# Shaping a helical minibinder against SlyA

A proline in a loop of SlyA, a transcriptional regulator from Pirellulaceae, gives this binding site its landmark: a nonpolar ring close to acidic side chains. The starting design, a 92-residue minibinder, rests its second helix on that ring, while its first helix reaches a helix near the target's C-terminus. Everything said here about structures and binding comes from computed predictions, not from measurements.

Target sequence: MTYDFHASTGYWVTLAAHHYQQHVDAELRPFGITFRQFQVIAWLKYEGPLTQSELARRMTIEPPTLAGIMTRMESMQWIVRASCDTDRRKKYLDVGPAAEPVWEKIVAVLNKVREQATCGMSPEEVEKLHGLLSQVLLNLGEIAQPSRHERTPANSS

Starting design: DDDDDEDEDNEDMDRPRQTLELLLMRLKILGDDEELLAEVERHIRRLRELRRARAYGEGGRRARRAIIREIRASRRTIRRLRRAFRRAARRR

Folding the sequences together gives this model.
């Protein structure tokens, strides 16, 4: 049986993500920032404080791998750990006091790679690309979590 | 301070926020319904605020009730948006 990879949405998404990551990593290297360190800071900037398990899931890495990354970043004061006052069992991570200069370099790299990756696209085409990718993510999220409300399609409040 | 996995599913602020963010991207392409855009952005902002407050130790029954209320409101907006997008897709 023959599979047409050029018609495969999954093929293109995977290939684009791989090359995008390689370009970001290459542009970060002169600043001494690894791709994984970038991901930690970016997720904390985007979502606010996260537990270690929440962050590992977002990064799709194993907890021991993240623990090693975090130890180094804590020593550089790029991240901090804090305890919840009312739940001392929960530890969250947040950006640390030395994070802002690092974040500024990361943002410059992200803007540069985005302009390179979307070169030749109009602003309307870029926004359409984002919307189409967002629909893919919505569809895949619905398959993973079937709606409990579709069996009773009465009015929604 | 009940910190159960079952309670975390009922108080999961991340999934409705992530869904709203994806729907926002689609809404920006399709329409100029500024009131609906602002409604979606308000729910995203409130979910982020509640999440940060919980991480920094704001707890108790009042805080938990506020989280549950916002998740329910966000889910209602999500359902309304999904129905509207399905109706628009059928007309094409």
């Amino acid at each position: 049986m023959t599979y047409d990879f050029h018609a495969s949405t999954g093929y293109w998404v995977t290939l684009a993500a791989h090359h995008y990551q390689q370009h970001v990593d290459a542009e970060l290297r002169p600043f001494g920032i690894t791709f994984r360190q970038f991901q930690v800071i970016a997720w904390l900037k985007y979502e606010g404080p996260l537990t270690q398990s929440e962050l590992a899931r977002r990064m799709t890495i194993e907890p021991p791998t993240l623990a090693g990354i975090m130890t180094r970043m804590e020593s550089m004061q790029w991240i901090v750990r804090a305890s919840c006052d009312t739940d001392r069992r929960k530890k969250y991570l947040d950006v640390g006091p030395a994070a802002e200069p690092v974040w500024e370099k990361i943002v410059a790299v992200l803007n540069k790679v985005r302009e390179q990756a979307t070169c030749g696209m109009s602003p309307e085409e870029v926004e359409k690309l984002h919307g189409l990718l967002s629909q893919v993510l919505l569809n895949l999220g619905e398959i993973a979590q079937p709606s409990r409300h579709e069996r009773t399609p009465a009015n929604s409040s | 301070d009940d910190d159960d996995d079952e309670d975390e599913d009922n108080e999961d602020m991340d999934r409705p926020r992530q869904t709203l963010e994806l729907l926002l991207m689609r809404l920006k392409i399709l329409g100029d319904d500024e009131e609906l855009l602002a409604e979606v952005e308000r729910h995203i902002r409130r979910l982020r605020e509640l999440r940060r407050a919980r991480a920094y130790g704001e707890g108790g029954r009042r805080a938990r009730r506020a989280i549950i209320r916002e998740i329910r409101a966000s889910r209602r907006t999500i359902r309304r948006l999904r129905r509207a997008f399905r109706r628009a897709a059928r007309r094409r």

Each step mutates the best design so far and is compared with it.

## Helix 1 along the target's C-terminal helix

Step 1, M25T+V40A, is predicted to impair binding and is discarded. In binder helix 1, Thr25 keeps methionine's contact with target Ser134 and adds His130, while binder Arg15 stops resting against target Gln145. Position 40, in helix 2, has no lasting target contact. Shrinking it might loosen the binder's fold, but either mutation could be responsible.

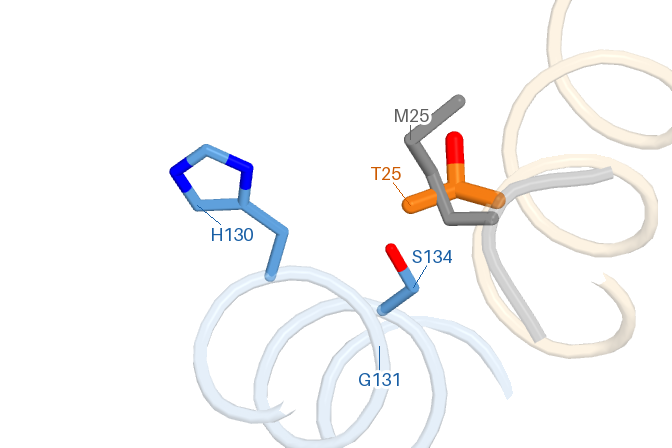
M25T beside target His130, Gly131 and Ser134, with the old side chain gray, the new one orange and the target's residues blue. In every panel, a dashed line is a polar contact in that particular model; the discussion ignores those that don't recur across predictions.

Step 2, I29S+R82E, is expected to leave affinity about the same and is not kept. Binder position 29 trades target Gly131 for Glu127, and the charge reversal in helix 3 removes a salt bridge to target Glu142. Neither original contact appears essential.

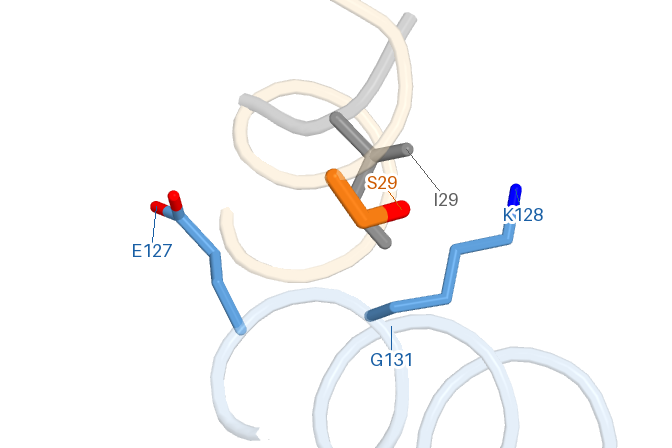
I29S with target Glu127, Lys128 and Gly131.

Step 3, D1G+M25I, makes little difference to predicted binding, so the starting design stays. Binder Ile25 lies against target His130 instead of Ser134, and position 1 has no steady partner before or after. The contact between position 25 and Ser134 seems replaceable.

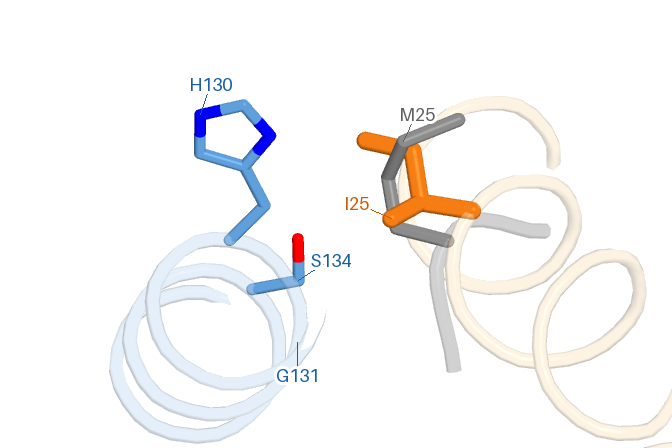
M25I with target His130, Gly131 and Ser134.

In step 4, D4E+R26K leaves expected affinity essentially unchanged and is not adopted. Binder Lys26 touches and hydrogen-bonds to target Gln135 as arginine does, plausibly because both are long, positively charged donors. Position 4 stays out of steady contact.

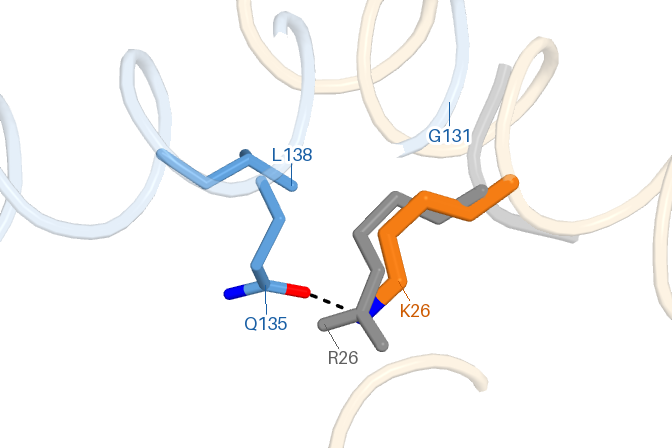
R26K with target Gly131, Gln135 and Leu138.

## Helix 2 at the proline loop

Step 5, E8N+R51M, is predicted to impair binding severely and is dropped. Binder Arg51 donates a hydrogen bond to the backbone of target Pro49 and forms a salt bridge with Glu54, despite the nearby positive charge of target Arg58. Methionine can do neither, and the variant cannot be placed reliably on the target. Binder Glu8 has no steady contact to lose.

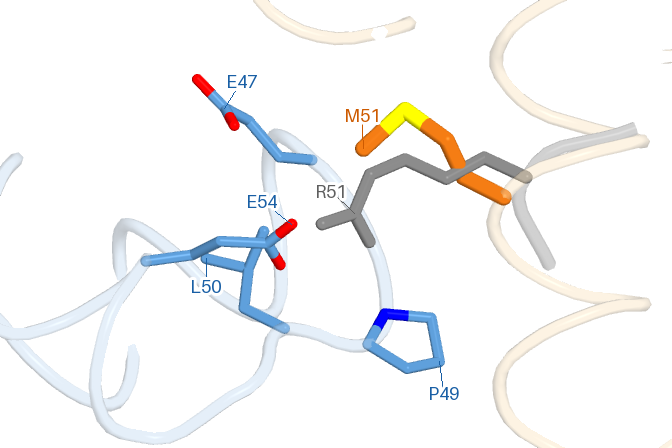
R51M with target Glu47, Pro49, Leu50 and Glu54.

Step 6, D3S+Y56F, is expected to reduce affinity and is set aside. Binder Phe56 still covers target Pro49 but lacks the hydroxyl that tyrosine offers to Asp94. Binder Arg52 also loses its contact with Pro49 and its salt bridge to Asp94. Since position 3 has no steady partner, the missing hydroxyl is the likelier cause.

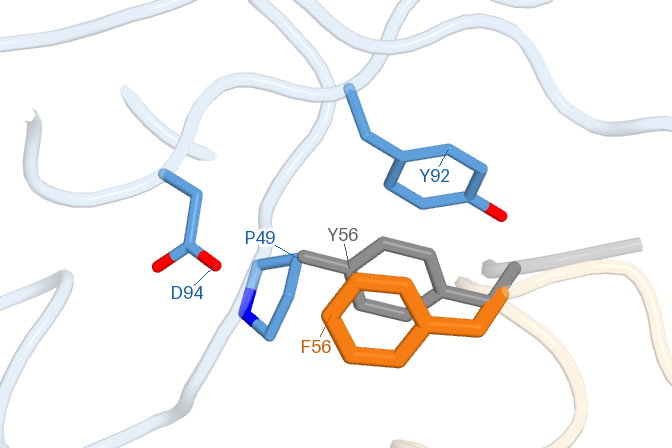
Y56F with target Pro49, Tyr92 and Asp94.

With R51M+R76T, step 7 is expected to reduce affinity sharply and is rejected. Again no dependable binding arrangement emerges, and binder Arg76, in helix 3, has no lasting target contact to begin with. Similar results with different companion mutations suggest that the polar contacts of Arg51 help position the binder.

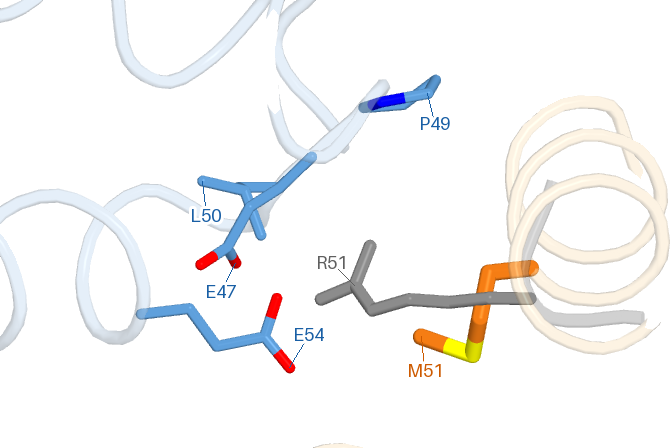
R51M among target Glu47, Pro49, Leu50 and Glu54.

## The target's leucine patch and its surroundings

Step 8, R26M+R48L, is predicted to leave binding much as it is and is not carried forward. Binder Met26 gives up the hydrogen bond to target Gln135 but lies along Ser134, Gln135 and Leu138. In helix 2, Leu48 loses arginine's hydrogen bond to the backbone of target Tyr46 while touching Tyr46 and Glu47. The binder shifts and its Arg51 gains a salt bridge to Glu47, so new contacts may offset the losses.

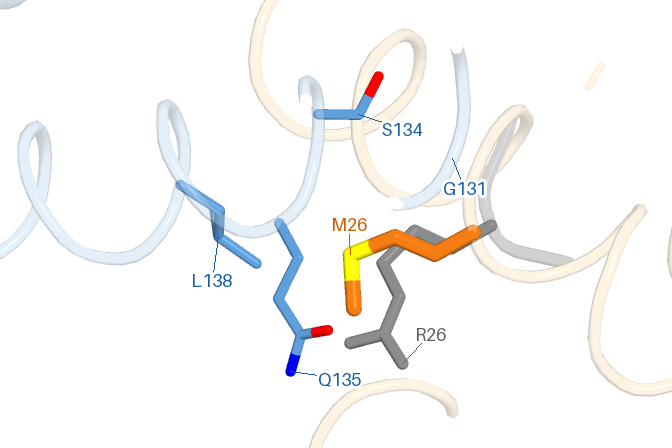
R26M with target Gly131, Ser134, Gln135 and Leu138.

Step 9, L22R+R76Y, is predicted to impair binding and is discarded. Binder Leu22 nestles against target Ser134, Leu137 and Leu138. Arginine keeps the leucine contacts but loses Ser134, and its charge probably suits this greasy patch poorly. Tyr76 finds no steady target partner, though an indirect effect remains possible.

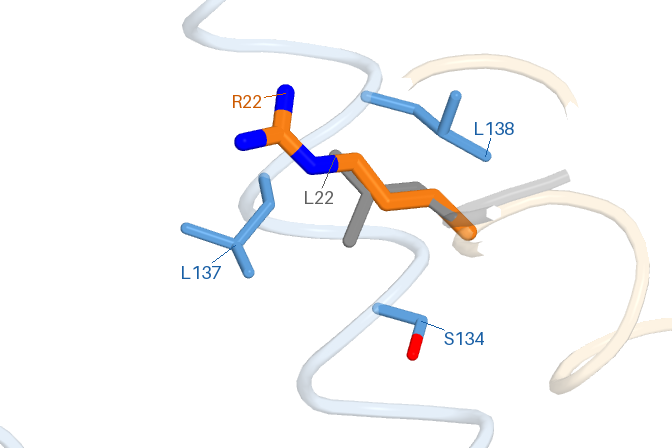
L22R with target Ser134, Leu137 and Leu138.

In step 10, M25Y+R76Y is expected to reduce affinity and is left behind. Binder Tyr25 meets target His130 instead of Ser134, but so does the tolerated isoleucine of step 3, so that switch alone explains little. The ring's bulk, the lost packing of binder Arg15 against target Gln145, or the recurring R76Y could each contribute.

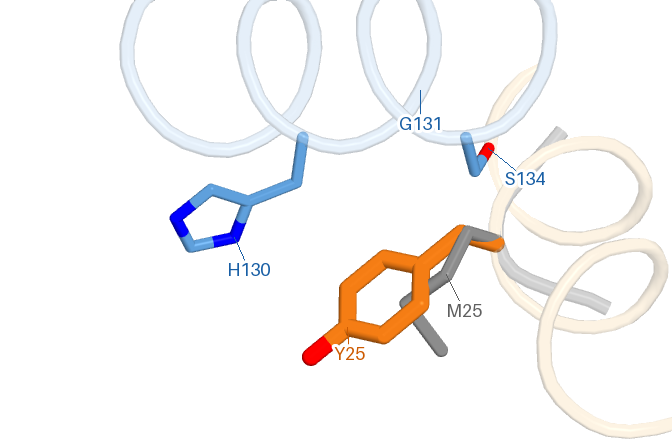
M25Y with target His130, Gly131 and Ser134.

## Across the face of helices 1 and 2

Step 11, M25H+R51Y, is predicted to impair binding and is not kept. Binder Tyr51 leans on target Leu50, giving up arginine's bonds to Pro49 and Glu54, and binder His25 contacts target His130 in place of Ser134. The binder moves, and its Arg54 takes over the hydrogen bond to the Pro49 backbone. That substitute may soften the loss of Arg51.

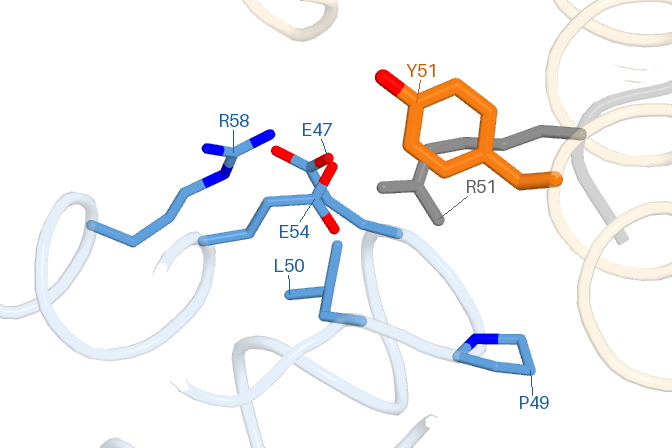
R51Y with target Glu47, Pro49, Leu50, Glu54 and Arg58.

E21W+Y56K, in step 12, is expected to reduce affinity and is dropped. Binder Glu21 hydrogen-bonds to target Tyr46, whereas tryptophan finds no lasting contact. Binder Lys56 abandons target Pro49 and Asp94 and only grazes Asp85, and the binder settles differently. Both mutations remove contacts, so the cost cannot be assigned to one.

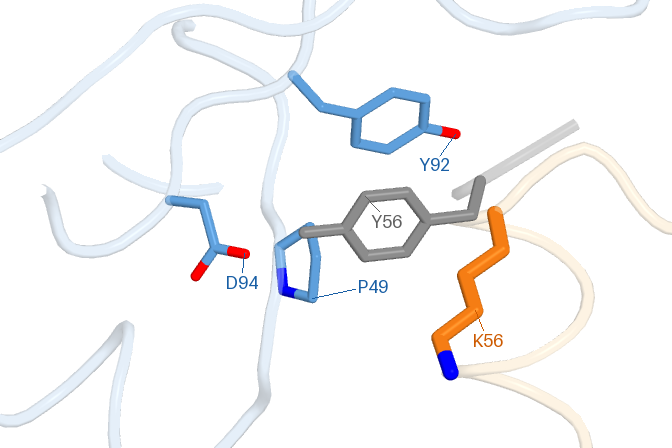
Y56K with target Pro49, Tyr92 and Asp94.

Step 13, R26V+R79E, is predicted to impair binding, leaving the starting design in place. Binder Val26 touches target Ser134 and Gln135 without a hydrogen bond. The tolerated methionine of step 8 also lacks that bond, so valine's short, branched shape, which helices disfavor, is a more plausible cause. The charge reversal at position 79 in helix 3 could also matter, despite having no steady target contact.

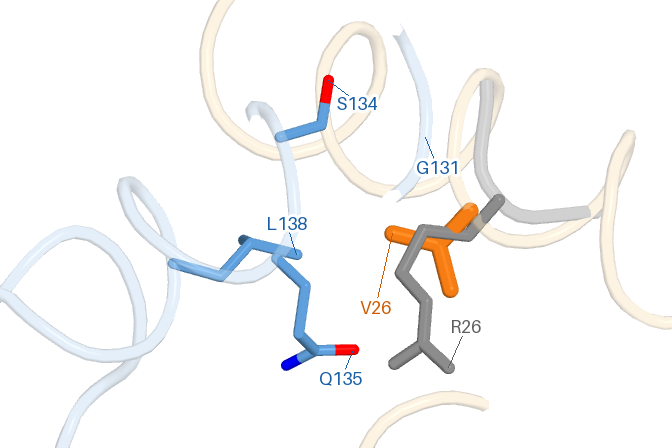
R26V with target Gly131, Ser134, Gln135 and Leu138.

Step 14, D9I+R26K, is predicted to improve binding and becomes the best design so far. Binder Lys26 preserves the contacts with target Gln135, and Ile9, like the aspartate it replaces, has no steady partner. Nearby, binder Asp7 gains a salt bridge to target Lys90, and binder Asn10 hydrogen-bonds to target Glu54 and Tyr92. Binder Ile29 leaves target Gly131, and Arg51 loses its hydrogen bond to Pro49. Given the neutral result with R26K in step 4, D9I may help by settling the acidic start of helix 1, although it is never tested alone.

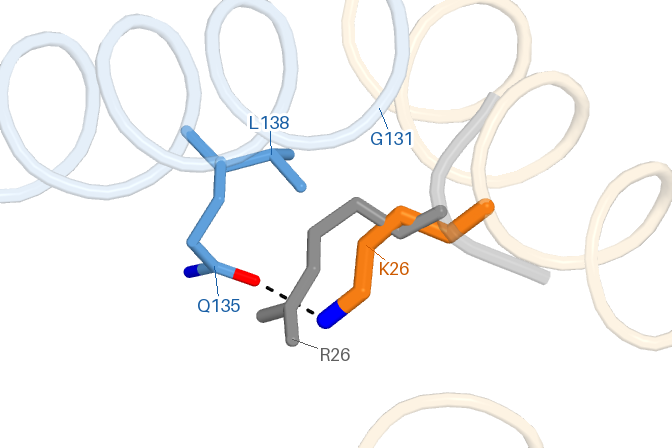
R26K beside target Gly131, Gln135 and Leu138.

Step 15, M25T+R54V, is expected to enhance affinity, and both mutations join the best design so far. Binder Thr25 spans target His130 and Ser134, while binder position 54 only brushes target Tyr92 with either side chain. Binder Arg82 gains packing against target Glu142, and Asn10 loses its bond to target Glu54. M25T also appears in the unfavorable step 1, so R54V or the changed background may make the difference. The contacts do not settle which.

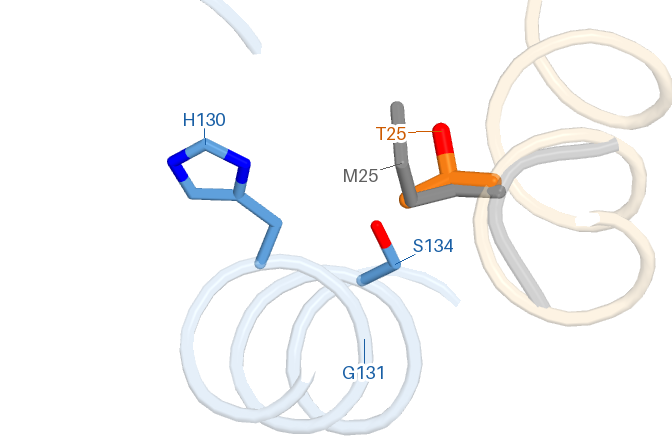
M25T with target His130, Gly131 and Ser134.

Step 16, R48F+R51Y, is predicted to impair binding greatly and is rejected. Binder Phe48 lies against target Glu47 and Gly48 instead of bonding to the Tyr46 backbone. Binder Tyr51 loses the salt bridge to target Glu54 and gains no steady contact. The binder is displaced, and although its Arg15 now reaches Glu54, its Asp14 parts from target Arg58. Aromatic rings seem unable to replace this pair of arginines.

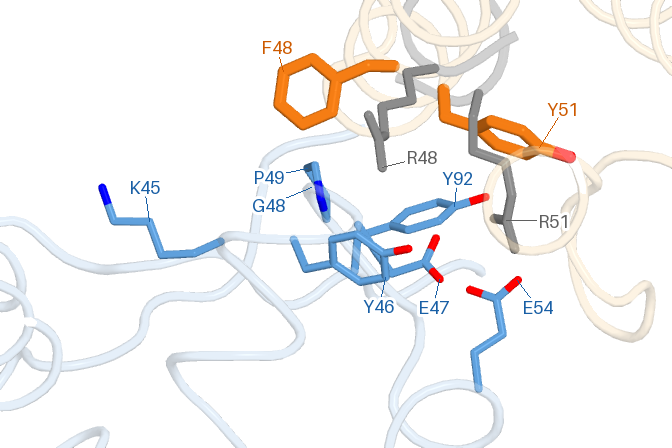
R51Y and R48F with target residues including Tyr46, Glu47, Gly48, Pro49 and Glu54.

## The whole interface

The best design overall carries D9I+M25T+R26K+R54V, from steps 14 and 15. Together these mutations are predicted to improve binding greatly over the start, and the interface is modelled with confidence.

Final design: DDDDDEDEINEDMDRPRQTLELLLTKLKILGDDEELLAEVERHIRRLRELRRAVAYGEGGRRARRAIIREIRASRRTIRRLRRAFRRAARRR

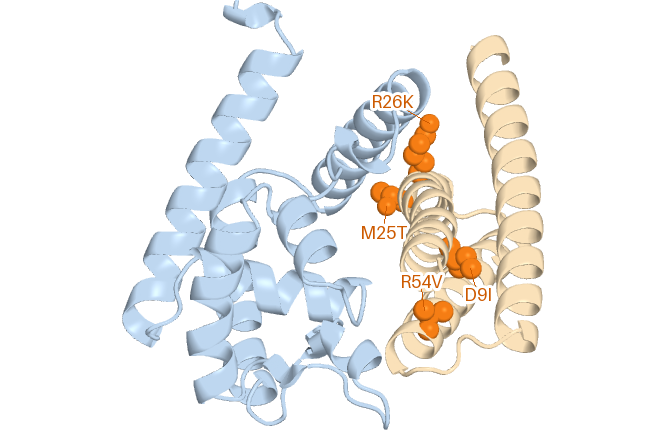
The final complex, with the target pale blue, the binder pale orange and the side chains that differ from the start as orange spheres.

Around the target's proline loop, the predictions favor specific polar partners. The clearest is binder Arg51, paired with target Glu54: every variant that replaces it with methionine or tyrosine fares worse. Binder position 56 appears to want tyrosine, whose hydroxyl joins Arg52 at target Asp94, over phenylalanine or lysine. The best design also retains binder Glu21 and Arg48 at target Tyr46, along with salt bridges from binder Asp14 and Arg17 to target Arg58 and Glu47, respectively.

Along the target's C-terminal helix, the predictions favor a nonpolar leucine at binder position 22 and a long side chain, such as lysine, at 26. Position 25 accommodates methionine, isoleucine or, in a suitable background, threonine. They argue against arginine at 22, aromatic rings at 25 and valine at 26, though each preference is inferred from paired mutations. Both predicted gains also replace a charged residue with a nonpolar one where direct contact is faint or absent, at binder positions 9 and 54, so the margins of this interface may matter too.